The target is thiamine biosynthesis protein S from a diatom (Bacillariophyta), a small sulfur carrier used in making vitamin B1. The binder is a nanobody, numbered straight along its sequence rather than by an antibody scheme.

Target sequence: MKTFFLNGQEYNTEGNFTLLELLHYFNYDFNLLVIEHNYLIRKKQNWGQIFINNNDRIEIVTIVGGG

Starting nanobody: QVQLVESGGGLVQAGDSLRVSCAGSGFFESLSRKGWFRQAPGKEREFVASIINSVIFLYADSVRGRFTISRDNAESMMYLQMNSLKPEDTAVYYCAAANFTVGDSLLSPDYDYWGQGTQVTVSS

Modelled complex:
Amino acid sequence: MKTFFLNGQEYNTEGNFTLLELLHYFNYDFNLLVIEHNYLIRKKQNWGQIFINNNDRIEIVTIVGGG
Amino acid sequence: QVQLVESGGGLVQAGDSLRVSCAGSGFFESLSRKGWFRQAPGKEREFVASIINSVIFLYADSVRGRFTISRDNAESMMYLQMNSLKPEDTAVYYCAAANFTVGDSLLSPDYDYWGQGTQVTVSS
């Protein structure tokens, strides 16, 4: 069983999944998102290749248009 | 259409264990967000635990390590195993379900379907 933190909230899972799959599980719209994973901004093209590890810290921020 | 029926509540002593069950009907299995809430006398309904897409689990801090949420999707059942019960756990326990909406707080009681609740009473 793994623990991860998403936007400050602790979650548990026995699943093995990527950042991209995490977005799917939480039903995020992929447009205009920034993911900070373990204090690093991860590019969208890499989300499908970055797996969630135990004690990972993830912040997902919706970018509101800078109008 | 979804109907939820809780069962398994009762009177127990502090330190005991108890399992409450939620039987879902209709398209309950297809709902992506399922969980347990509780309401103690004189308090607002509070989040206890949830399952997201049968894969990701979330617990309130007050129950983490003592309570375990689980499911049997083939039987359309969800369970809450409550160990090391304390008088503070005394409440009506409700199961709830909804589809997950972008930006939802899983802690929020904004769920679409609710059971009628089952009473859990923990005496000292």

The site combines the target's strand residues F4 and Q9 to T13, a helical stretch from H24 to F26, and loop residues including F17, N27 and Y28. Its aromatic rings offer hydrophobic packing, while an exposed strand edge offers backbone hydrogen bonds. The nanobody meets it with two binding loops, CDR2 and CDR3, plus the framework residue R64. Throughout, residues numbered up to 28 are the target's, and higher numbers are the binder's.

All the structures and binding effects here are computed, not measured.

## Variant 1: I52Y and L58I

Both swaps are in CDR2, where I52 packs against the target's Y11 and F26, and L58 against Q9 and Y11. They yield a binder predicted to grip far less firmly than the starting design. No reliable bound arrangement emerges, so there are no new contacts to inspect. Tyrosine may be too bulky, or isoleucine's branch near the backbone may fit poorly.

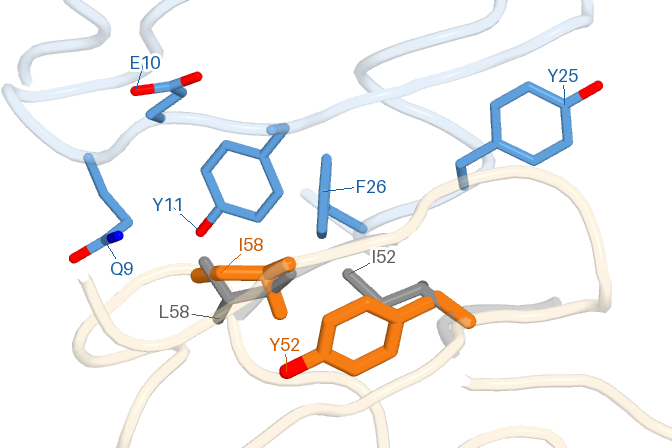
I52Y and L58I near the target's Q9, Y11 and F26, with old side chains in gray, new ones in orange and target residues in blue. Each close-up shows one of several predicted models, with close polar atoms joined by dashes; the description keeps to bonds found in a majority of the models.

## Variant 2: I52Y and L58P

I52, which touches Y11 and F26, again becomes tyrosine, while proline replaces L58 beside Q9 and Y11. Predicted binding goes down sharply from the starting level. Again the binder's placement is too uncertain to read. The shared tyrosine is a suspect, though proline could also distort the backbone.

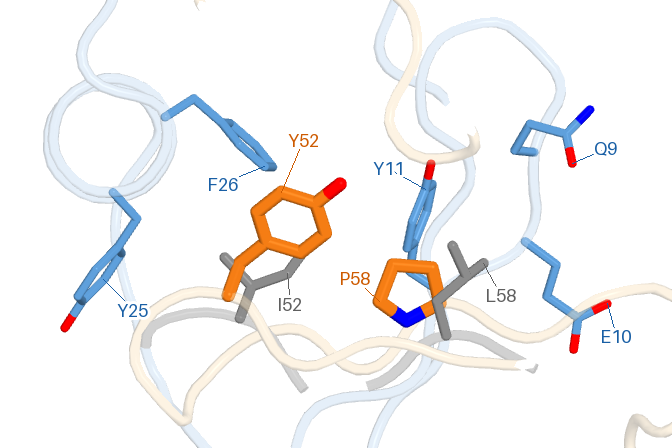
I52Y and L58P with the target's Q9, Y11 and F26.

## Variant 3: I52Y and N53Y

Now I52Y accompanies a swap at N53, which packs on the target's Y25 and hydrogen-bonds to its backbone. Predicted affinity is far lower than at the start. Y52 keeps no lasting target contact, Y53 packs on Y25 without the hydrogen bond, and V102 loses Y28. Three losses with different partners suggest that tyrosine fits badly at 52.

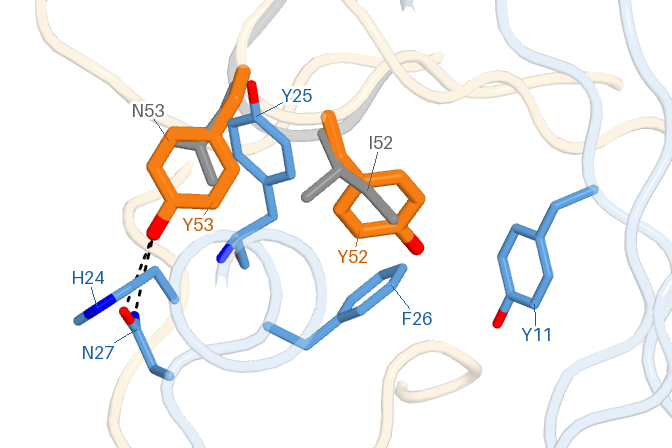
I52Y and N53Y with the target's Y11, Y25 and F26.

## Variant 4: N53G and F57Y

Glycine replaces N53, which contacts Y25. Tyrosine replaces F57, which packs on N12 and pairs with it backbone to backbone. Against the starting design, the predicted effect is neutral. G53 only grazes Y25 and V55 loses F17, but Y57 keeps the pairing and packs on both N12 and T13. These changes may offset one another, or each may matter little.

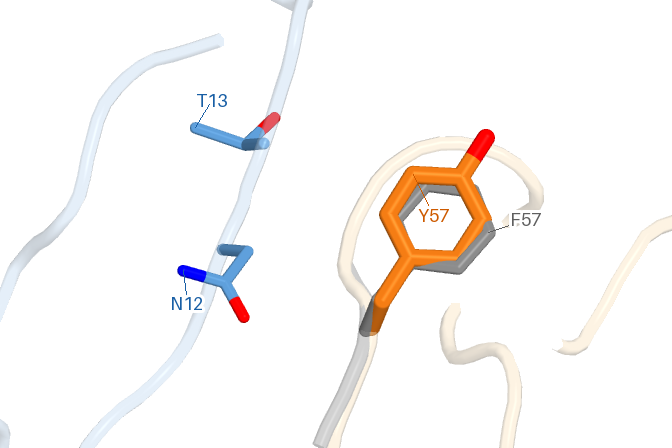
F57Y beside the target's N12 and T13.

## Variant 5: V55A and F100M

V55 in CDR2 packs on F17 and Y25, and F100 in CDR3 on F26 and N27. Their backbones hydrogen-bond to T13 and N27, respectively. After these swaps, the modelled interface is plausibly less stable than the starting one. Both hydrogen bonds survive, but A55 loses F17, M100 stops packing on N27, and I52 loses Y11. Thinner packing is the likely cost.

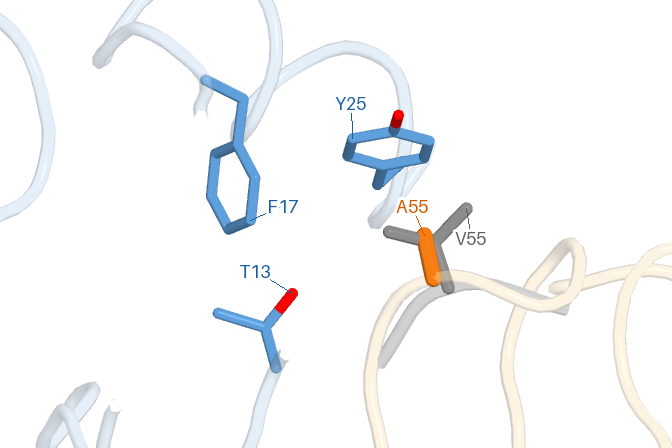
V55A with the target's T13, F17 and Y25.

## Variant 6: N53H and L58A

Histidine takes over from N53 at Y25, and alanine from L58 at Q9 and Y11. This variant is predicted to be a stronger binder than the start, and becomes the best design so far.

H53 packs on Y25 without the hydrogen bond, and A58 touches only Y11. I52 shifts from Y11 to Y25, and R64 loses its hydrogen bond to the backbone of E10. Histidine's ring may suit the aromatic Y25, but these contacts do not readily explain the gain.

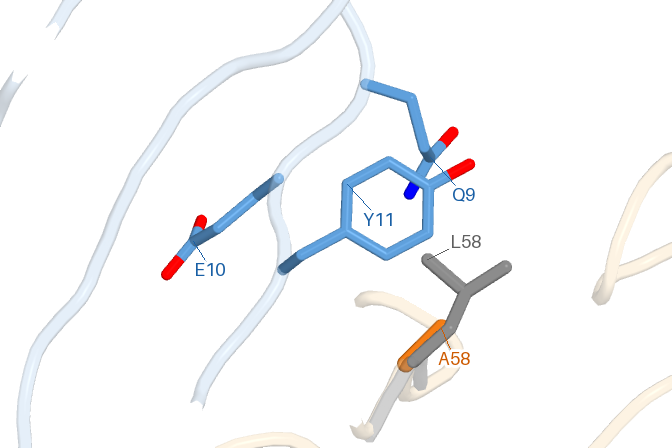
L58A with the target's Q9, E10 and Y11.

## Variant 7: I56V and F57H

I56 nestles among the target's F4, Y11, F17, Y25 and F26. F57 pairs with the backbone of N12 and here packs on N12 and T13. Swapping both yields a binder expected to grip far less firmly than the best design so far. The shorter V56 misses Y25, and H57 retains only the backbone pairing. An underfilled aromatic pocket is a plausible cause, though either swap could contribute.

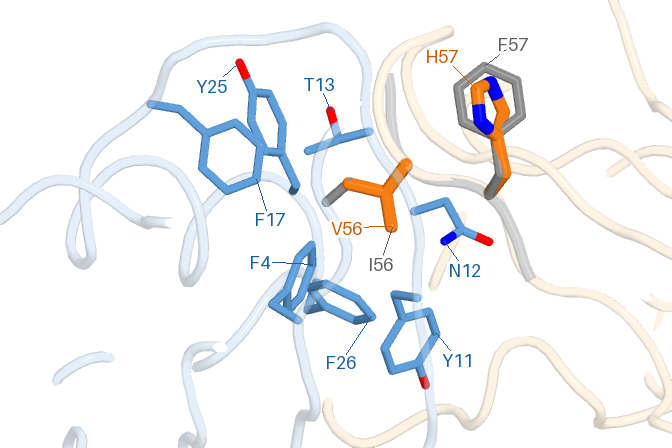
I56V and F57H with the target's F4, Y11, N12, F17, Y25 and F26.

## Variant 8: I56L and F57H

Leucine now replaces I56 in that aromatic cluster, with histidine again replacing F57 at N12 and T13. Predicted binding drops steeply from the best design so far. L56 trades Y11 for T13, and I52 loses Y25. H57 adds a hydrogen bond to the backbone of N12 but loses its packing. Leucine matches isoleucine in size, so shape may matter, although the repeated F57H clouds that reading.

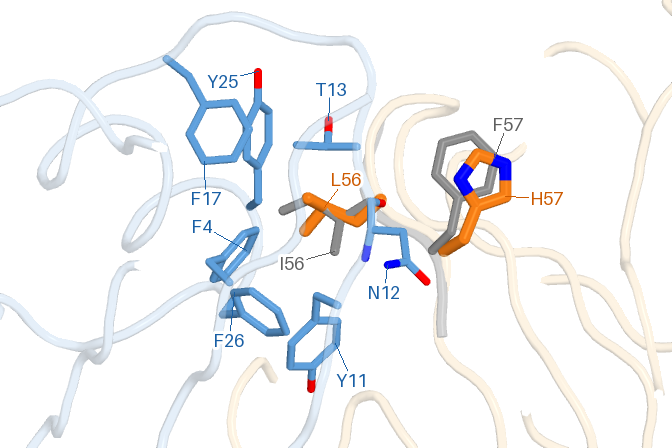
I56L and F57H with the target's Y11, N12, T13 and neighbouring aromatic residues.

## Variant 9: I52F and V102I

In the best design so far, I52 packs on Y25 and F26, while V102 in CDR3 just brushes F26 and N27. With both enlarged, predicted affinity is much lower. Yet F52 keeps both partners, I102 packs on N27, and H53 gains a hydrogen bond to the backbone of Y25. The contacts do not explain the drop, though it echoes the earlier results with a ring at 52.

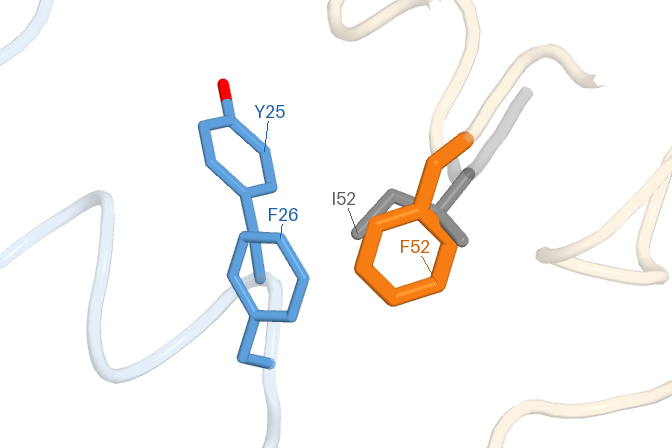
I52F with the target's Y25 and F26.

## Variant 10: V55P and F100M

Proline replaces V55, which packs on F17 and Y25 and hydrogen-bonds to T13. Methionine replaces F100, currently against F26. The predicted effect, judged against the best design so far, is a large reduction. P55 loses only F17, I52 loses Y25, and M100 keeps F26 while adding a backbone hydrogen bond to N27. Proline may constrain CDR2 awkwardly as well as covering less of the target.

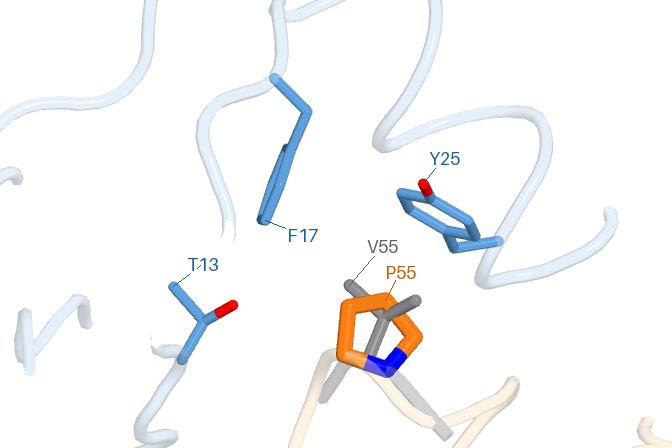
V55P with the target's T13, F17 and Y25.

## Variant 11: I52L and V55A

I52 rests on Y25 and F26, and V55 on F17 and Y25. With leucine and alanine in their places, the modelled interface is plausibly less stable than in the best design so far. L52 keeps its partners, while A55 again misses F17. Every swap at 55 has lost that contact, making it a suspect, although variant 4 lost it with no net penalty.

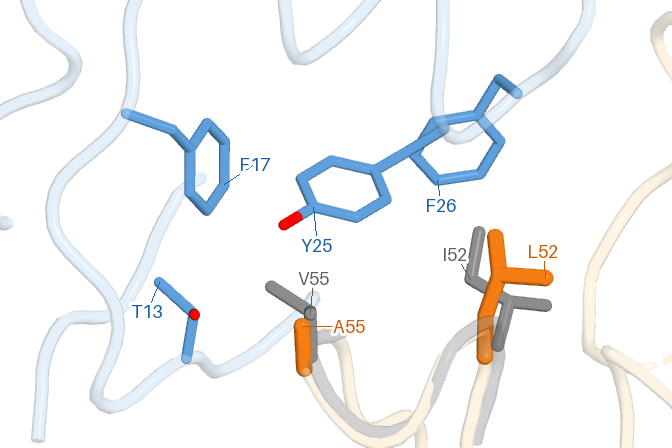
I52L and V55A with the target's T13, F17, Y25 and F26.

## Variant 12: S54D and G103P

Neither S54 in CDR2 nor G103 in CDR3 has a persistent contact with the target. This variant is predicted to bind more strongly than the best design so far, and takes its place, carrying N53H and L58A along.

D54 still makes no steady contact, but P103 packs on Y28. Proline often sits well against aromatic rings, and it may also stiffen a loop that glycine left flexible. An indirect contribution from D54 remains possible.

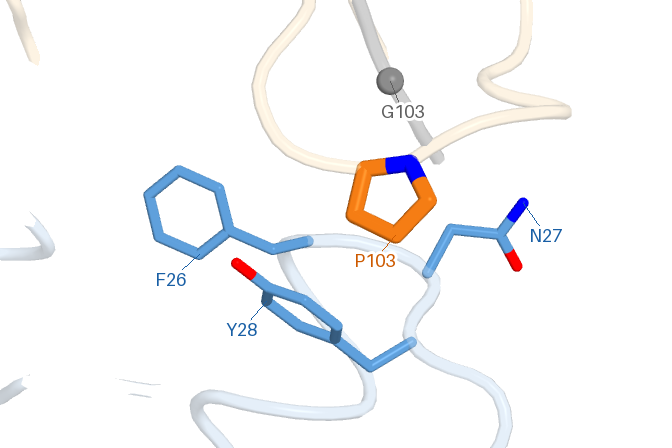
G103P with the target's F26, N27 and Y28.

## Variant 13: A58L and T101V

A58, which touches Y11, returns to leucine, and T101, in light contact with N27, becomes valine. The resulting binder is predicted to grip about as firmly as the best design so far, which stays unchanged. L58 regains Q9, while V101 only skims Y25, F26 and N27. H53 gains a hydrogen bond to the backbone of Y25, L106 replaces F100 against F26, and L107 loses Q9. The gains and losses seem to balance.

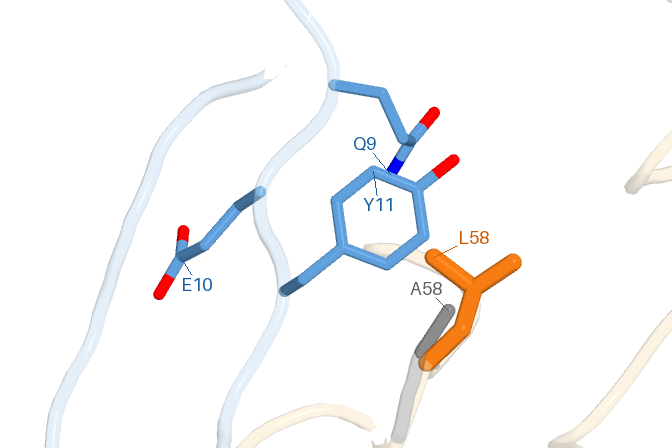
A58L with the target's Q9, E10 and Y11.

## Variant 14: F57V and D104Y

F57 packs on N12 and pairs with its backbone, while D104 in CDR3 hydrogen-bonds to N7 and Y28. With both swapped, predicted binding stays level with the best design so far. V57 keeps only the pairing. Y104 trades the old hydrogen bonds for packing on Y28 and a backbone bond with F26, and L106 replaces F100 against F26. A ring at 57 appears dispensable, unless Y104 is compensating.

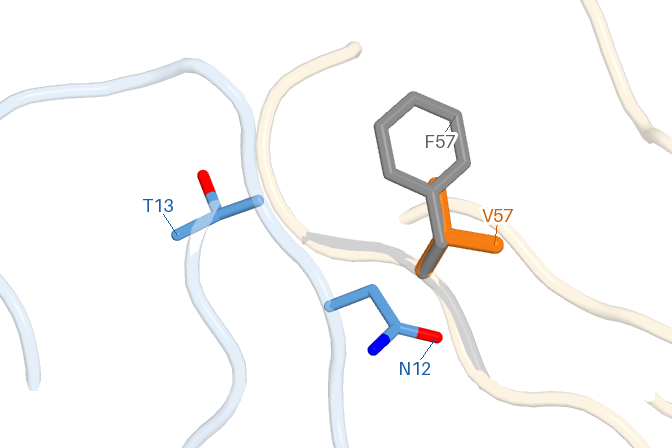
F57V beside the target's N12 and T13.

## Variant 15: A58R and L107Y

A58 packs on Y11, and L107 in CDR3 on Q9. With arginine and tyrosine there, predicted affinity is lower than for the best design so far. R58 packs on and hydrogen-bonds to both Q9 and Y11, but Y107 finds no steady partner, F100 loses F26, and L106 loses Y11. The new polar contacts apparently fail to repay the lost CDR3 packing.

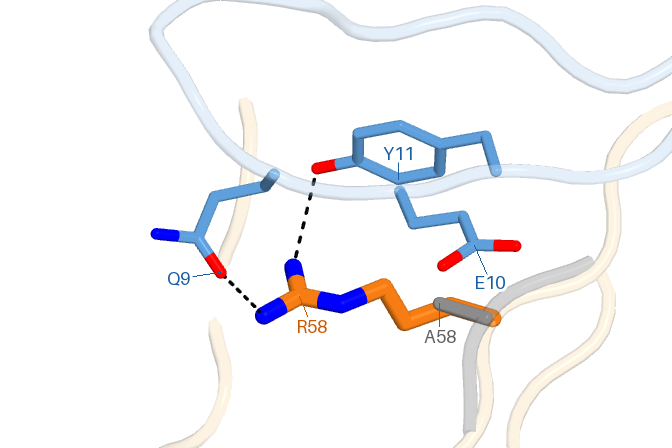
A58R with the target's Q9, E10 and Y11.

## Variant 16: I56Y and F100Y

Tyrosine replaces both I56, within the target's aromatic cluster, and F100, which packs on F26 and N27 and hydrogen-bonds to N27 through its backbone. The predicted effect is a large reduction from the best design so far. The complex cannot be modelled with confidence. F100Y adds only a hydroxyl, so crowding at 56 seems the likelier cause.

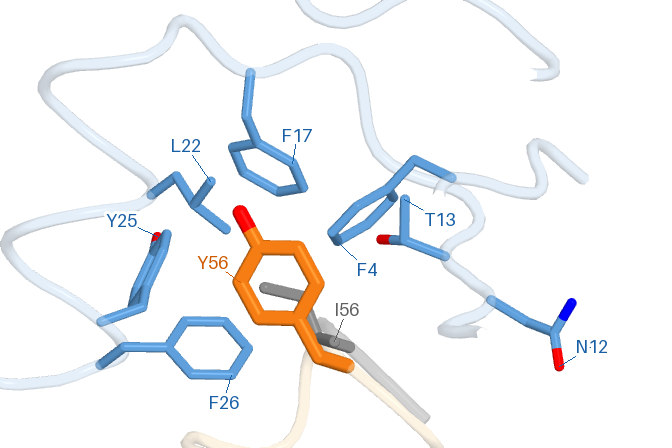
I56Y with the target's F4, F17, Y25 and F26.

## Variant 17: A58L and L106E

A58 and the CDR3 residue L106 both pack on Y11, and become leucine and glutamate, respectively. The modelled interface is plausibly more stable, making this the best design so far.

L58 covers Q9 and Y11, and E106 packs on F26, presumably through the nonpolar stem of its side chain. R33 in CDR1 gains a hydrogen bond to the backbone of Y25, I52 regains Y11, and P103 adds N27. F100 loses F26, and L107 loses Q9. Since A58L brought no net gain alongside T101V, glutamate may be helping the loops settle differently, but it is never tested alone.

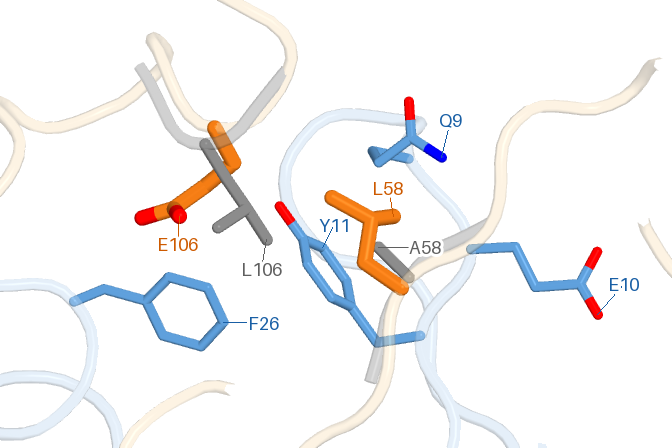
A58L and L106E with the target's Q9, Y11 and F26.

## Variant 18: F100L and P103V

F100 now packs on N27, and P103 on N27 and Y28. With leucine and valine there, the variant is predicted to bind about as well as the best design so far, and is not kept. L100 has only a slight contact with N27, while V103 holds on to Y28. Covering Y28 may therefore matter more than proline's rigidity.

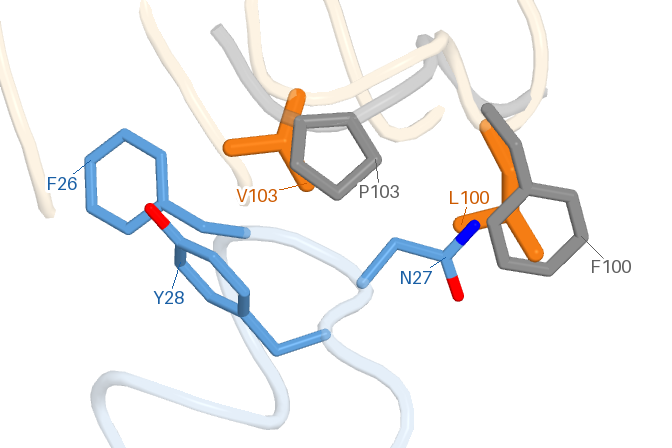
F100L and P103V with the target's F26, N27 and Y28.

## Variant 19: I56L and L58I

I56 fills the aromatic cluster, and L58 lies against Q9 and Y11. Exchanging their side chains yields a binder predicted to grip far less firmly than the best design so far. I58 keeps its partners, but L56 again loses Y11. R33's hydrogen bond also disappears, as do the contacts of I52 with Y11 and P103 with N27. This second loss with I56L suggests that the pocket needs isoleucine's shape, though L58I may share the blame.

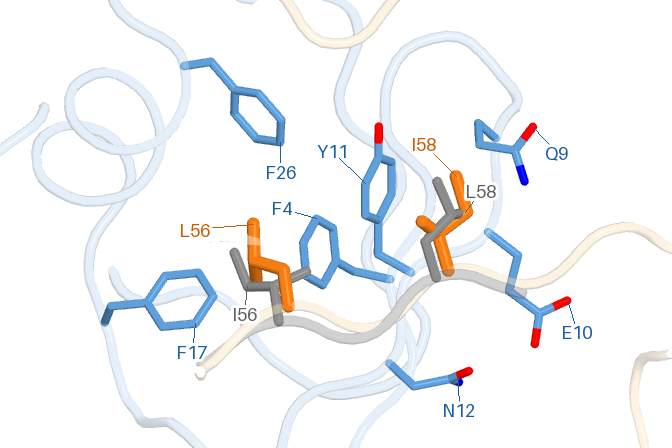
I56L and L58I with the target's F4, Q9, Y11, F17 and F26.

## The final design

The best design overall is variant 17, which carries N53H, S54D, G103P and L106E, with position 58 back at its original leucine. It is predicted to bind far better than the start, and its interface is modelled with confidence.

Final sequence: QVQLVESGGGLVQAGDSLRVSCAGSGFFESLSRKGWFRQAPGKEREFVASIIHDVIFLYADSVRGRFTISRDNAESMMYLQMNSLKPEDTAVYYCAAANFTVPDSELSPDYDYWGQGTQVTVSS

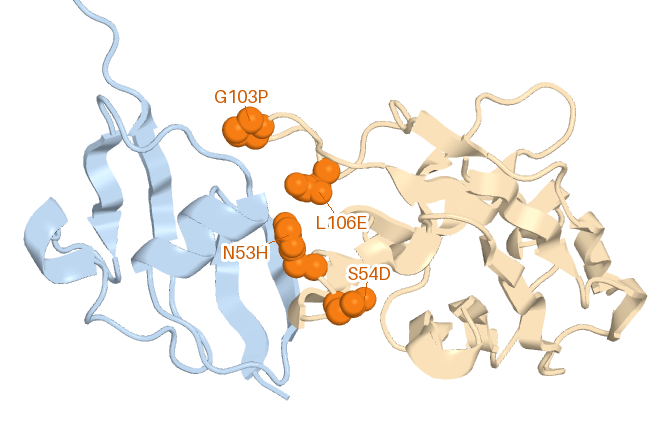
The whole final complex, with the target in pale blue, the binder in pale orange and side chains that differ from the start as orange spheres.

## What this target wants

The predictions favor a closely fitted, hydrophobic CDR2. I56 sits among the target's F4, Y11, F17, Y25 and F26, supported by I52 against Y11 and F26 and by V55 against F17 and Y25. Every variant that changes one of these three is predicted to bind more weakly, although each also carries a second swap.

Along the target's strand, the favored design keeps backbone hydrogen bonds from V55 to T13 and from F57 to N12, plus R64's salt bridge to E10. Tyrosine or valine can serve at 57, and leucine or alanine at 58. Across the site, it places H53 on Y25, R33 at that residue's backbone, and E106 on F26. CDR3 covers N27 and Y28, where a small nonpolar side chain at 103, proline or valine, appears useful.

The predictions argue against aromatic rings at 52, alanine or proline at 55, and smaller, larger or differently branched side chains at 56. Histidine at 57 and isoleucine or proline at 58 appear only in poor variants, but always beside another suspect swap. Overall, they favor preserving the three branched CDR2 side chains and seeking gains around them.